# Design review: a nanobody against a Sphingomonadaceae glutathione S-transferase N-terminal domain-containing protein

Target sequence: MNMSEFRPVLYLKASCPFCLKVAAFLCEADLLDGCDMREFWPGDEREQPIRAELAAHLETVTLPAMQYAPDAYMTESDAIIQHFAEQSGIDPDALPFFQYVVSGPMRRMREQFMEIRRLSQEAVPVA

Starting nanobody: EVQLVESGGGLVQPGGSLRLSCAASGFDLQYYLMSWVRQAPGKGLEWIGRIKTGGSTDYNPSLESLVTISRDNSKNTLYLQMNSLRAEDTATYYCARPYDFPLEDGEGLFEYWGQGTTVTVSS

In silico complex, binder last:
């Protein structure tokens, strides 16, 4: 397969906020049409085949993930966004809706996760 | 539905060994990070270690010489081997599946927990 003609494959888990961050960037940047999107809901029939594919190429399977070339895979939402930004020349900081998502809801949610972790380290968790 | 069920706990003498099991259902264990965590009576949680999807392991440095995490994918089961046990290893031991999105520190946020199995080290 020609590297210059490879369509990236994005692996997304529904309800994952970091997957939303990637999708929001690509949508506002008008880059979605250049990607094959493979999404699963937790527990649906698509989840295990997607995880099996990613596990063959990644030591740690996290979402979002991307195949950006034959046998080349990456994870981490900010790295994926930077990959597309570098190829397209689009500056994520210049995209007002994306910046709203990142500096508002995403920042608040990250703060909440960090607070939950802090509280769990101070108290006995309940299963 | 995701379930994690630990077993193999019990009474063991100091210096002894014990292997704990965690039977997973509702997902294929080999495609997820999995962790062991313990809680001694009256104390907070202590992370023991994890096994990554590729099979490599990371351990709490204070426990590294005492423990080995492994898995058997054909049985969908995670194991914790503990050796040279001491009274301070008395605890409830949990297997847990972390969230699969990266936070910078990575550990301490678990999506699913087992009910735990109790290990008592006593002469």
């Amino acid at each position: 397969m020609n590297m210059s003609e490879f369509r990236p494959v994005l692996y997304l888990k529904a309800s994952c906020p970091f997957c939303l961050k990637v999708a929001a960037f690509l949508c506002e940047a008008d880059l979605l049409d250049g990607c094959d999107m493979r999404e699963f809901w937790p527990g649906d029939e698509r989840e295990q085949p997607i995880r099996a594919e990613l596990a063959a190429h990644l030591e740690t399977v996290t979402l979002p993930a991307m195949q950006y070339a034959p046998d080349a895979y990456m994870t981490e939402s900010d790295a994926i966004i930077q990959h597309f930004a570098e190829q397209s020349g689009i500056d994520p900081d210049a995209l007002p809706f994306f910046q709203y998502v990142v500096s508002g809801p995403m920042r608040r949610m990250r703060e909440q996760f960090m607070e939950i972790r802090r509280l769990s380290q101070e108290a006995v968790p309940v299963a | 539905e995701v379930q994690l069920v630990e077993s193999g706990g019990g009474l063991v003498q100091p210096g002894g060994s014990l292997r704990l099991s965690c039977a997973a259902s509702g997902f294929d264990l080999q495609y997820y990070l999995m962790s062991w965590v313990r809680q001694a009576p009256g104390k907070g949680l202590e992370w023991i270690g994890r096994i990554k999807t590729g099979g490599s392991t990371d351990y709490n440095p204070s426990l590294e010489s005492l423990v080995t995490i492994s898995r058997d994918n054909s049985k969908n089961t995670l194991y914790l081997q503990m050796n040279s046990l001491r009274a301070e290893d008395t605890a409830t031991y949990y297997c847990a599946r972390p969230y699969d999105f990266p936070l910078e520190d990575g550990e301490g946020l678990f999506e699913y927990w087992g009910q735990g199995t109790t290990v008592t080290v006593s002469s």

The site on this Sphingomonadaceae protein had several parts. The binder's CDR1 lay against the target helix spanning Glu47 to Ala55, and CDR2 followed the target loop around Glu59. CDR3 reached from target Lys13 and Arg51 across a hydrophobic patch at Phe18 and Phe113, bordered by Arg110 and Arg117.

All structures and binding outcomes here were computed, not measured. Numbering is sequential along each chain, without an antibody scheme. Each design mutated the incumbent, the best binder at that point.

## CDR3 beside the target's arginines

With Glu104Asp, predicted binding stayed about where it was. Binder Glu104 had formed a salt bridge with target Arg110; the shorter aspartate kept it, added one to Arg117 and rested against Met114. The extra contacts brought no clear benefit, and the starting design remained the incumbent.

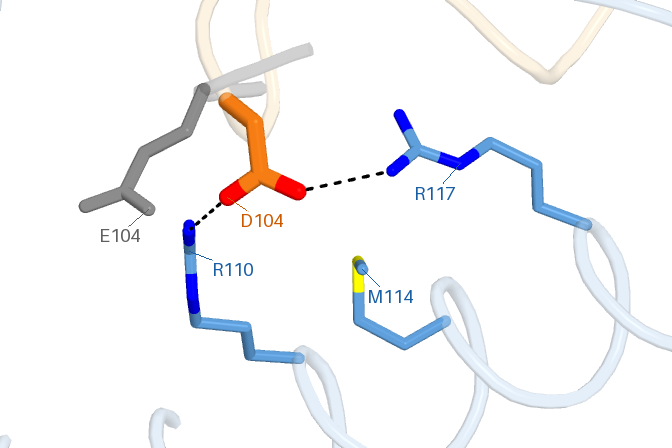
Glu104Asp is shown with the old side chain gray, the new one orange, and target Arg110, Met114 and Arg117 blue. These views use one predicted model apiece and draw its polar contacts as dashes; the discussion ignores those that don't recur across predictions.

## CDR1 and its neighbours

For the Tyr31Arg variant, predicted binding deteriorated sharply. Binder Tyr31 had covered target Arg51, Ala52 and Ala55, whereas the variant could not be placed reliably. A positive charge beside target Arg51 may have been repelled, and the mutation was dropped.

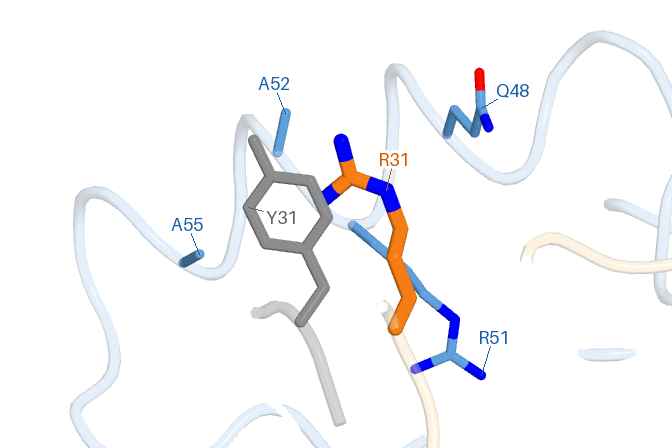
Tyr31Arg is shown with target Gln48, Arg51, Ala52 and Ala55.

The sequence containing Tyr32His was predicted to bind about as tightly as the incumbent, which stayed. Histidine lost the tyrosine's hydrogen bonds to target Glu47, Gln48 and Arg51 but still lay against Arg51. That packing may have mattered more than the hydrogen bonds.

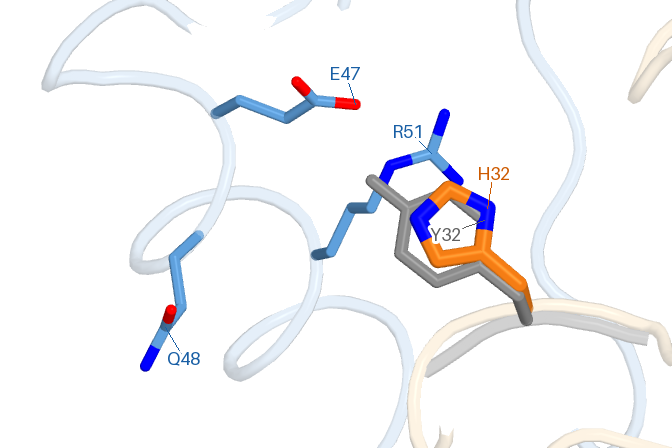
Tyr32His is shown with target Glu47, Gln48 and Arg51.

Leu33Ala/Thr53Leu weakened modelled binding relative to the incumbent and was discarded. Binder Leu33 had touched target Thr60, while binder Thr53, in CDR2, had hydrogen-bonded to target Glu59 and touched Val61. No dependable pose emerged to show whether lost packing at 33 or the larger, nonpolar side chain at 53 was responsible.

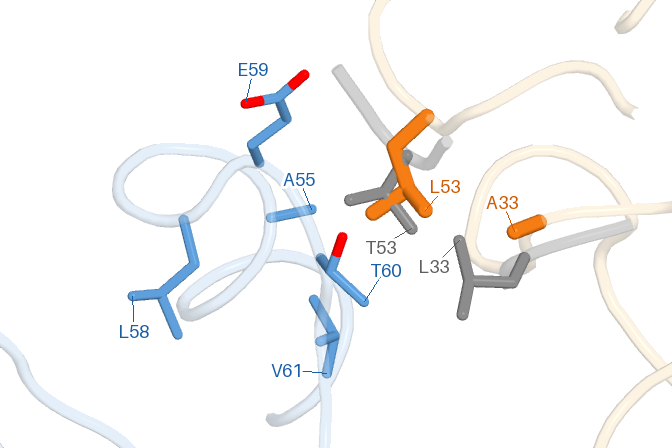
Leu33Ala/Thr53Leu is shown with target Ala55 and Leu58 through Val61.

The mutant Tyr31Leu/Pro102Leu showed enhanced predicted binding and became the incumbent. Binder Leu31 met target Gln48 and Arg51, where tyrosine had covered Arg51, Ala52 and Ala55. In CDR3, Pro102 had rested on target Glu76, while its replacement only grazed target Thr62 and Glu76. These contacts did not explain the gain, and neither mutation was tested alone.

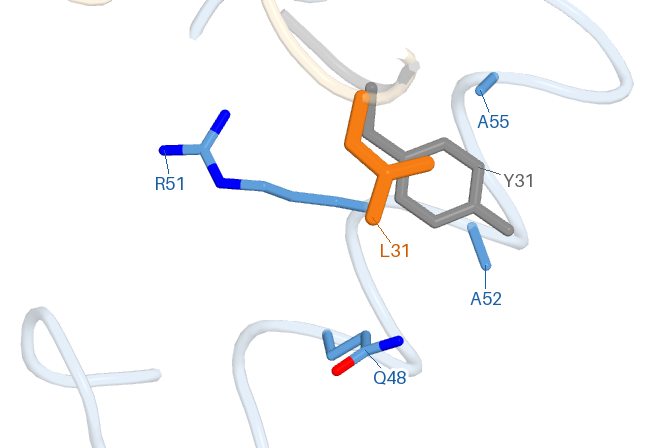
Tyr31Leu is shown with target Gln48, Arg51, Ala52 and Ala55.

## Around target Lys13 and Arg51

With Leu31Ile/Asp100Asn, predicted binding fell steeply, and the pair was rejected. Binder Leu31 had contacted target Gln48 and Arg51. Binder Asp100, in CDR3, had formed salt bridges with target Lys13 and Arg51 and a backbone hydrogen bond with Leu63. The variant had no reliable pose. Replacing the carboxylate with a neutral amide was a plausible cause, although the branching of isoleucine could have contributed.

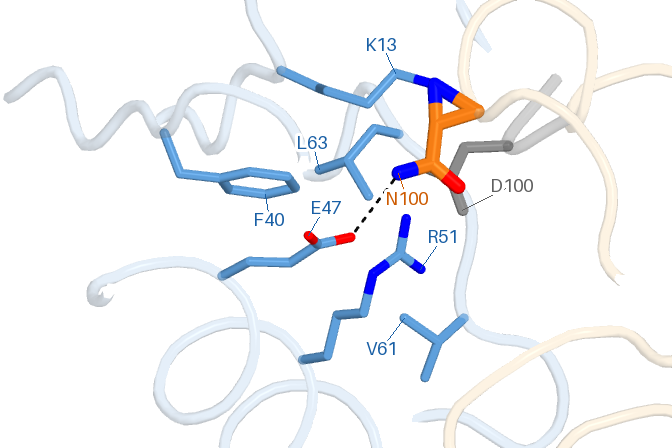
Asp100Asn is shown with target residues including Lys13, Arg51 and Leu63.

For Asp100Ile alone, computed binding also deteriorated greatly, so aspartate stayed. Again the binder could not be placed with confidence. Isoleucine cannot pair with target Lys13 or Arg51, and both neutral replacements were consistent with a need for negative charge here.

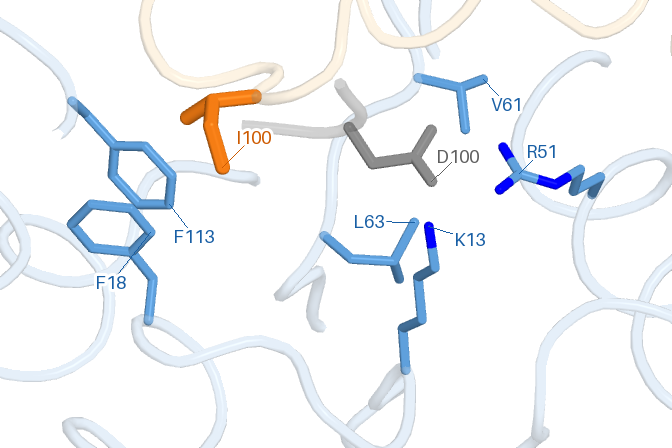
Asp100Ile is laid onto the earlier design's pose, with target residues including Lys13, Arg51 and Leu63.

## The Glu59 loop and the hydrophobic patch

The sequence containing Lys52Thr/Leu103Phe was predicted to bind more tightly, and both mutations were carried forward. In CDR2, Thr52 exchanged the lysine's salt bridge to target Glu59 for hydrogen bonds to that residue's side chain and backbone. Binder Thr53 and Ser56 also gained hydrogen bonds to the same loop. In CDR3, Phe103 kept the leucine's contacts with target Phe113 and Met114 and added Phe18 and Arg110. A closer loop fit, broader aromatic packing or both could have helped.

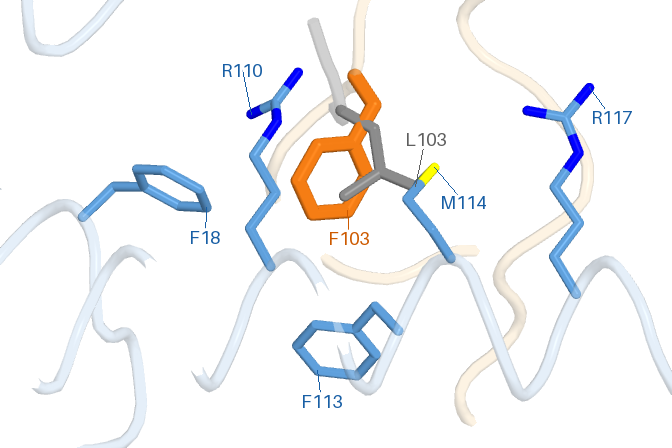
Leu103Phe is shown with target Phe18, Arg110, Phe113, Met114 and Arg117.

Ser56His/Glu104Trp left modelled binding far below the incumbent's and was dropped. Binder His56, in CDR2, retained the serine's hydrogen bonds to target Glu59. Binder Trp104 gave up the salt bridge to target Arg110 and lay against Phe18, Met106, Met109 and Arg110. Meanwhile, binder Phe103 lost target Met114, and framework Leu45 lost target Ser120. The bulky indole may have shifted the binder, though its effect was not isolated.

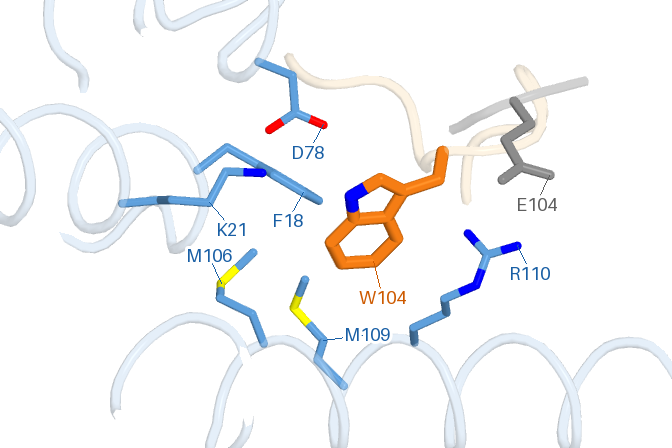
Glu104Trp is shown with the old binder laid onto the new pose, near target residues including Phe18, Met106, Met109 and Arg110.

The mutant Thr53Gln had enhanced predicted binding and became the incumbent. Like threonine, glutamine paired its backbone with target Glu59, hydrogen-bonded to the Val61 backbone and rested on Val61. Nearby, binder Gly55 gained a backbone hydrogen bond to target Glu59, and binder Thr52 moved its packing from target Glu59 to Thr60. The benefit may therefore have come from how CDR2 settled as a whole.

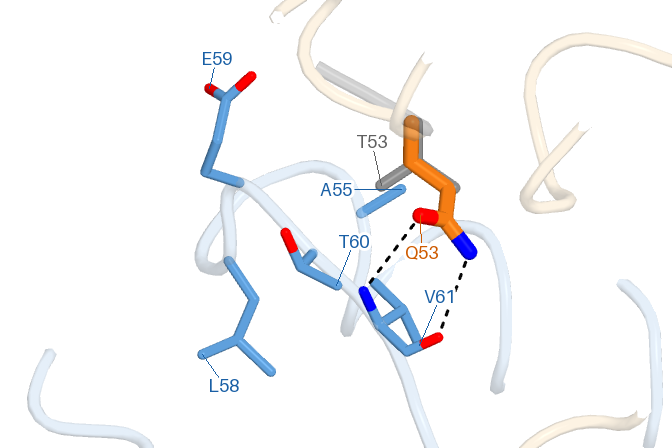
Thr53Gln is shown with target Ala55 and Leu58 through Val61.

## Along the target's Arg51 helix

With Tyr32Arg, predicted binding held roughly level, and tyrosine was retained. Arginine replaced hydrogen bonds to target Glu47 and Arg51 with a salt bridge to Glu47, still leaning on Arg51. Its closeness to the positive charges of target Lys13 and Arg51 may have cancelled the new attraction.

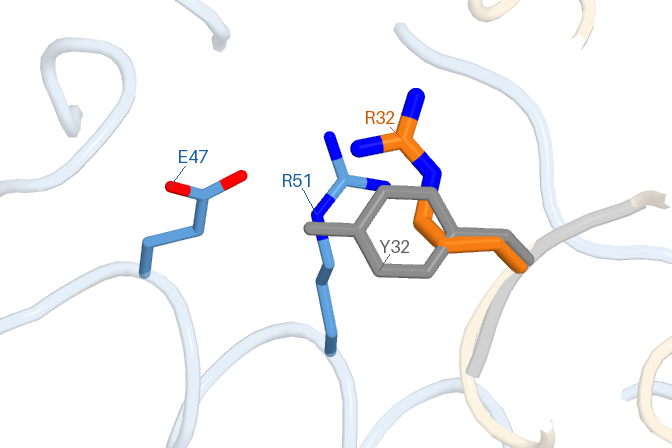
Tyr32Arg is shown with target Glu47 and Arg51.

For the Leu31Tyr/Gly108Leu variant, binding was expected to deteriorate, so the incumbent stood. The restored tyrosine added target Gln48 and Ala55 to the leucine's contacts, by then Arg51 and Ala52. In CDR3, Gly108 had brushed target Arg117, and leucine brushed Gln121 instead. Binder Asp105 lost its salt bridge to target Arg117, and binder Gly55 its hydrogen bond to target Glu59. Those losses may have outweighed the added packing, but could not be assigned to either mutation.

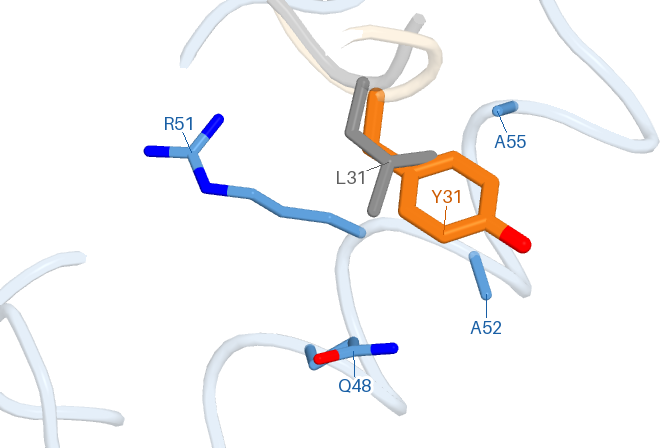
Leu31Tyr is shown with target Gln48, Arg51, Ala52 and Ala55.

## CDR3 and CDR1 against the target helices

The sequence containing Glu104Asp, now on a different incumbent, was again predicted to bind with little change and was not kept. This time aspartate lost the salt bridge to target Arg110 and found no lasting partner, suggesting that the bridge contributed little.

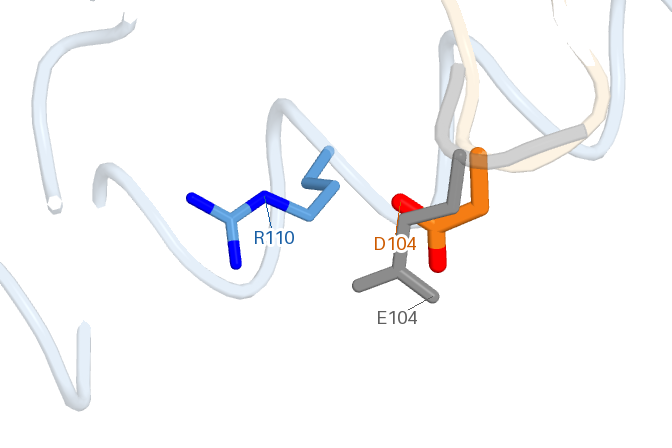
Glu104Asp is shown with target Arg110.

Gln30Lys/Leu109Met held modelled binding about even with the incumbent and was not adopted. Neither side chain at position 30 in CDR1 engaged the target consistently. In CDR3, methionine lay against target Phe113 and Arg117 as leucine had, in keeping with their similar size and hydrophobicity.

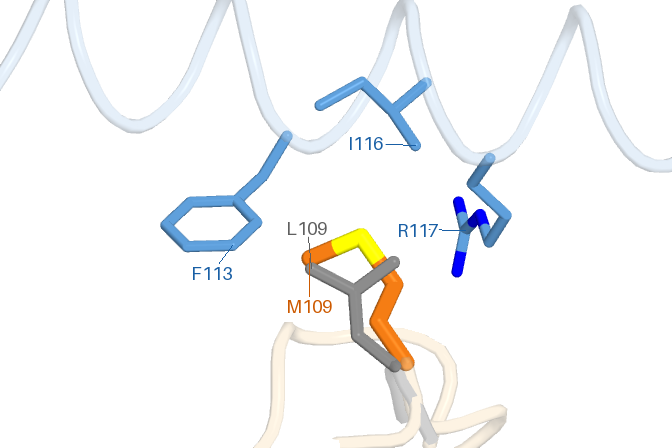
Leu109Met is shown with target Phe113, Ile116 and Arg117.

The mutant Leu31Trp/Phe103Gly had greatly diminished predicted binding and was rejected. Tryptophan kept the leucine's contacts with target Arg51 and Ala52 and added Ala55. Glycine lost all of the phenylalanine's packing against target Phe113, Met114 and Arg117. Uncovering that patch and loosening CDR3 seemed the likelier cause, although the tryptophan could not be excluded.

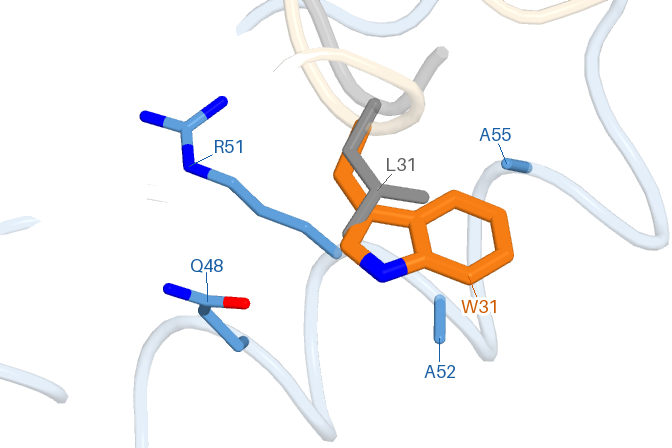
Leu31Trp is shown with target Gln48, Arg51, Ala52 and Ala55.

With Leu109Met alone, predicted binding stayed about the same, and leucine remained. Methionine kept the contacts with target Phe113 and Arg117 and also reached Ile116, so either hydrophobic side chain appeared adequate.

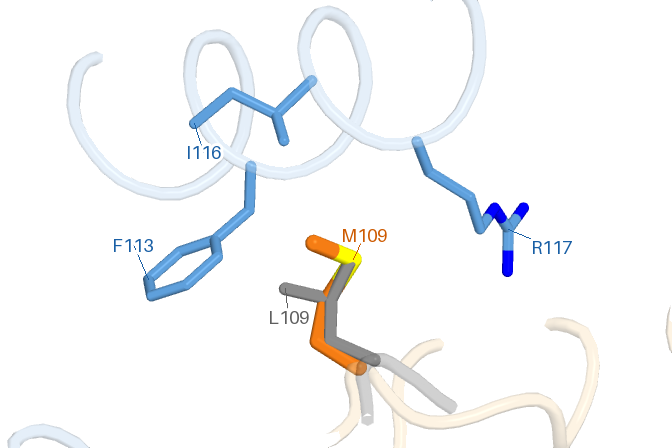
Leu109Met is shown beside target Phe113, Ile116 and Arg117.

## The whole interface

The best design carried Tyr31Leu/Lys52Thr/Thr53Gln/Pro102Leu/Leu103Phe. It was predicted to bind far better than the starting nanobody, with a confidently modelled interface.

Final sequence: EVQLVESGGGLVQPGGSLRLSCAASGFDLQLYLMSWVRQAPGKGLEWIGRITQGGSTDYNPSLESLVTISRDNSKNTLYLQMNSLRAEDTATYYCARPYDFLFEDGEGLFEYWGQGTTVTVSS

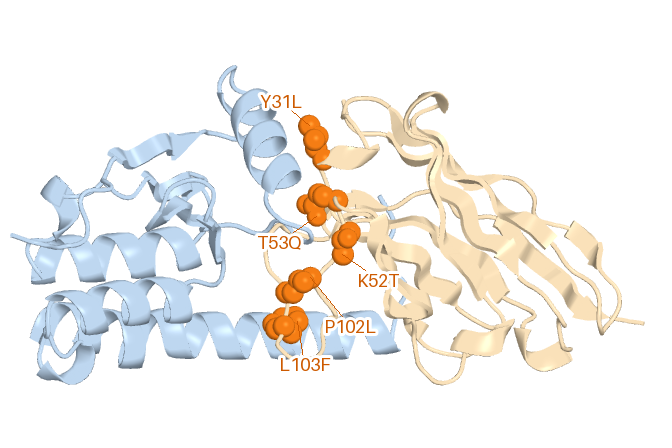
The final complex is shown with the target pale blue, the binder pale orange and the side chains that differ from the start as orange spheres.

The predictions favored aspartate at binder position 100, paired with target Lys13 and Arg51. Beside it, they favored a hydrophobic stretch of CDR3, with Phe101, Phe103 and leucine or methionine at 109 gathered around target Phe113. Binder Asp105 supplied a salt bridge to target Arg117, while either acidic residue served at binder position 104.

In CDR2, they favored neutral polar side chains and backbone hydrogen bonds to the target's Glu59 loop. Binder Gln53 helped on its own, whereas Thr52 with Phe103, and Leu31 with Leu102, were supported only as pairs. Binder position 32 accepted tyrosine, histidine or arginine, each lying against target Arg51.

The predictions argued against neutralizing binder Asp100 or placing arginine at 31. Less certainly, because the mutations came in pairs, they disfavored glycine at 103, bulky residues at 104 or 108, and alanine at 33 with leucine at 53. Added contacts alone were a poor guide to better predicted binding.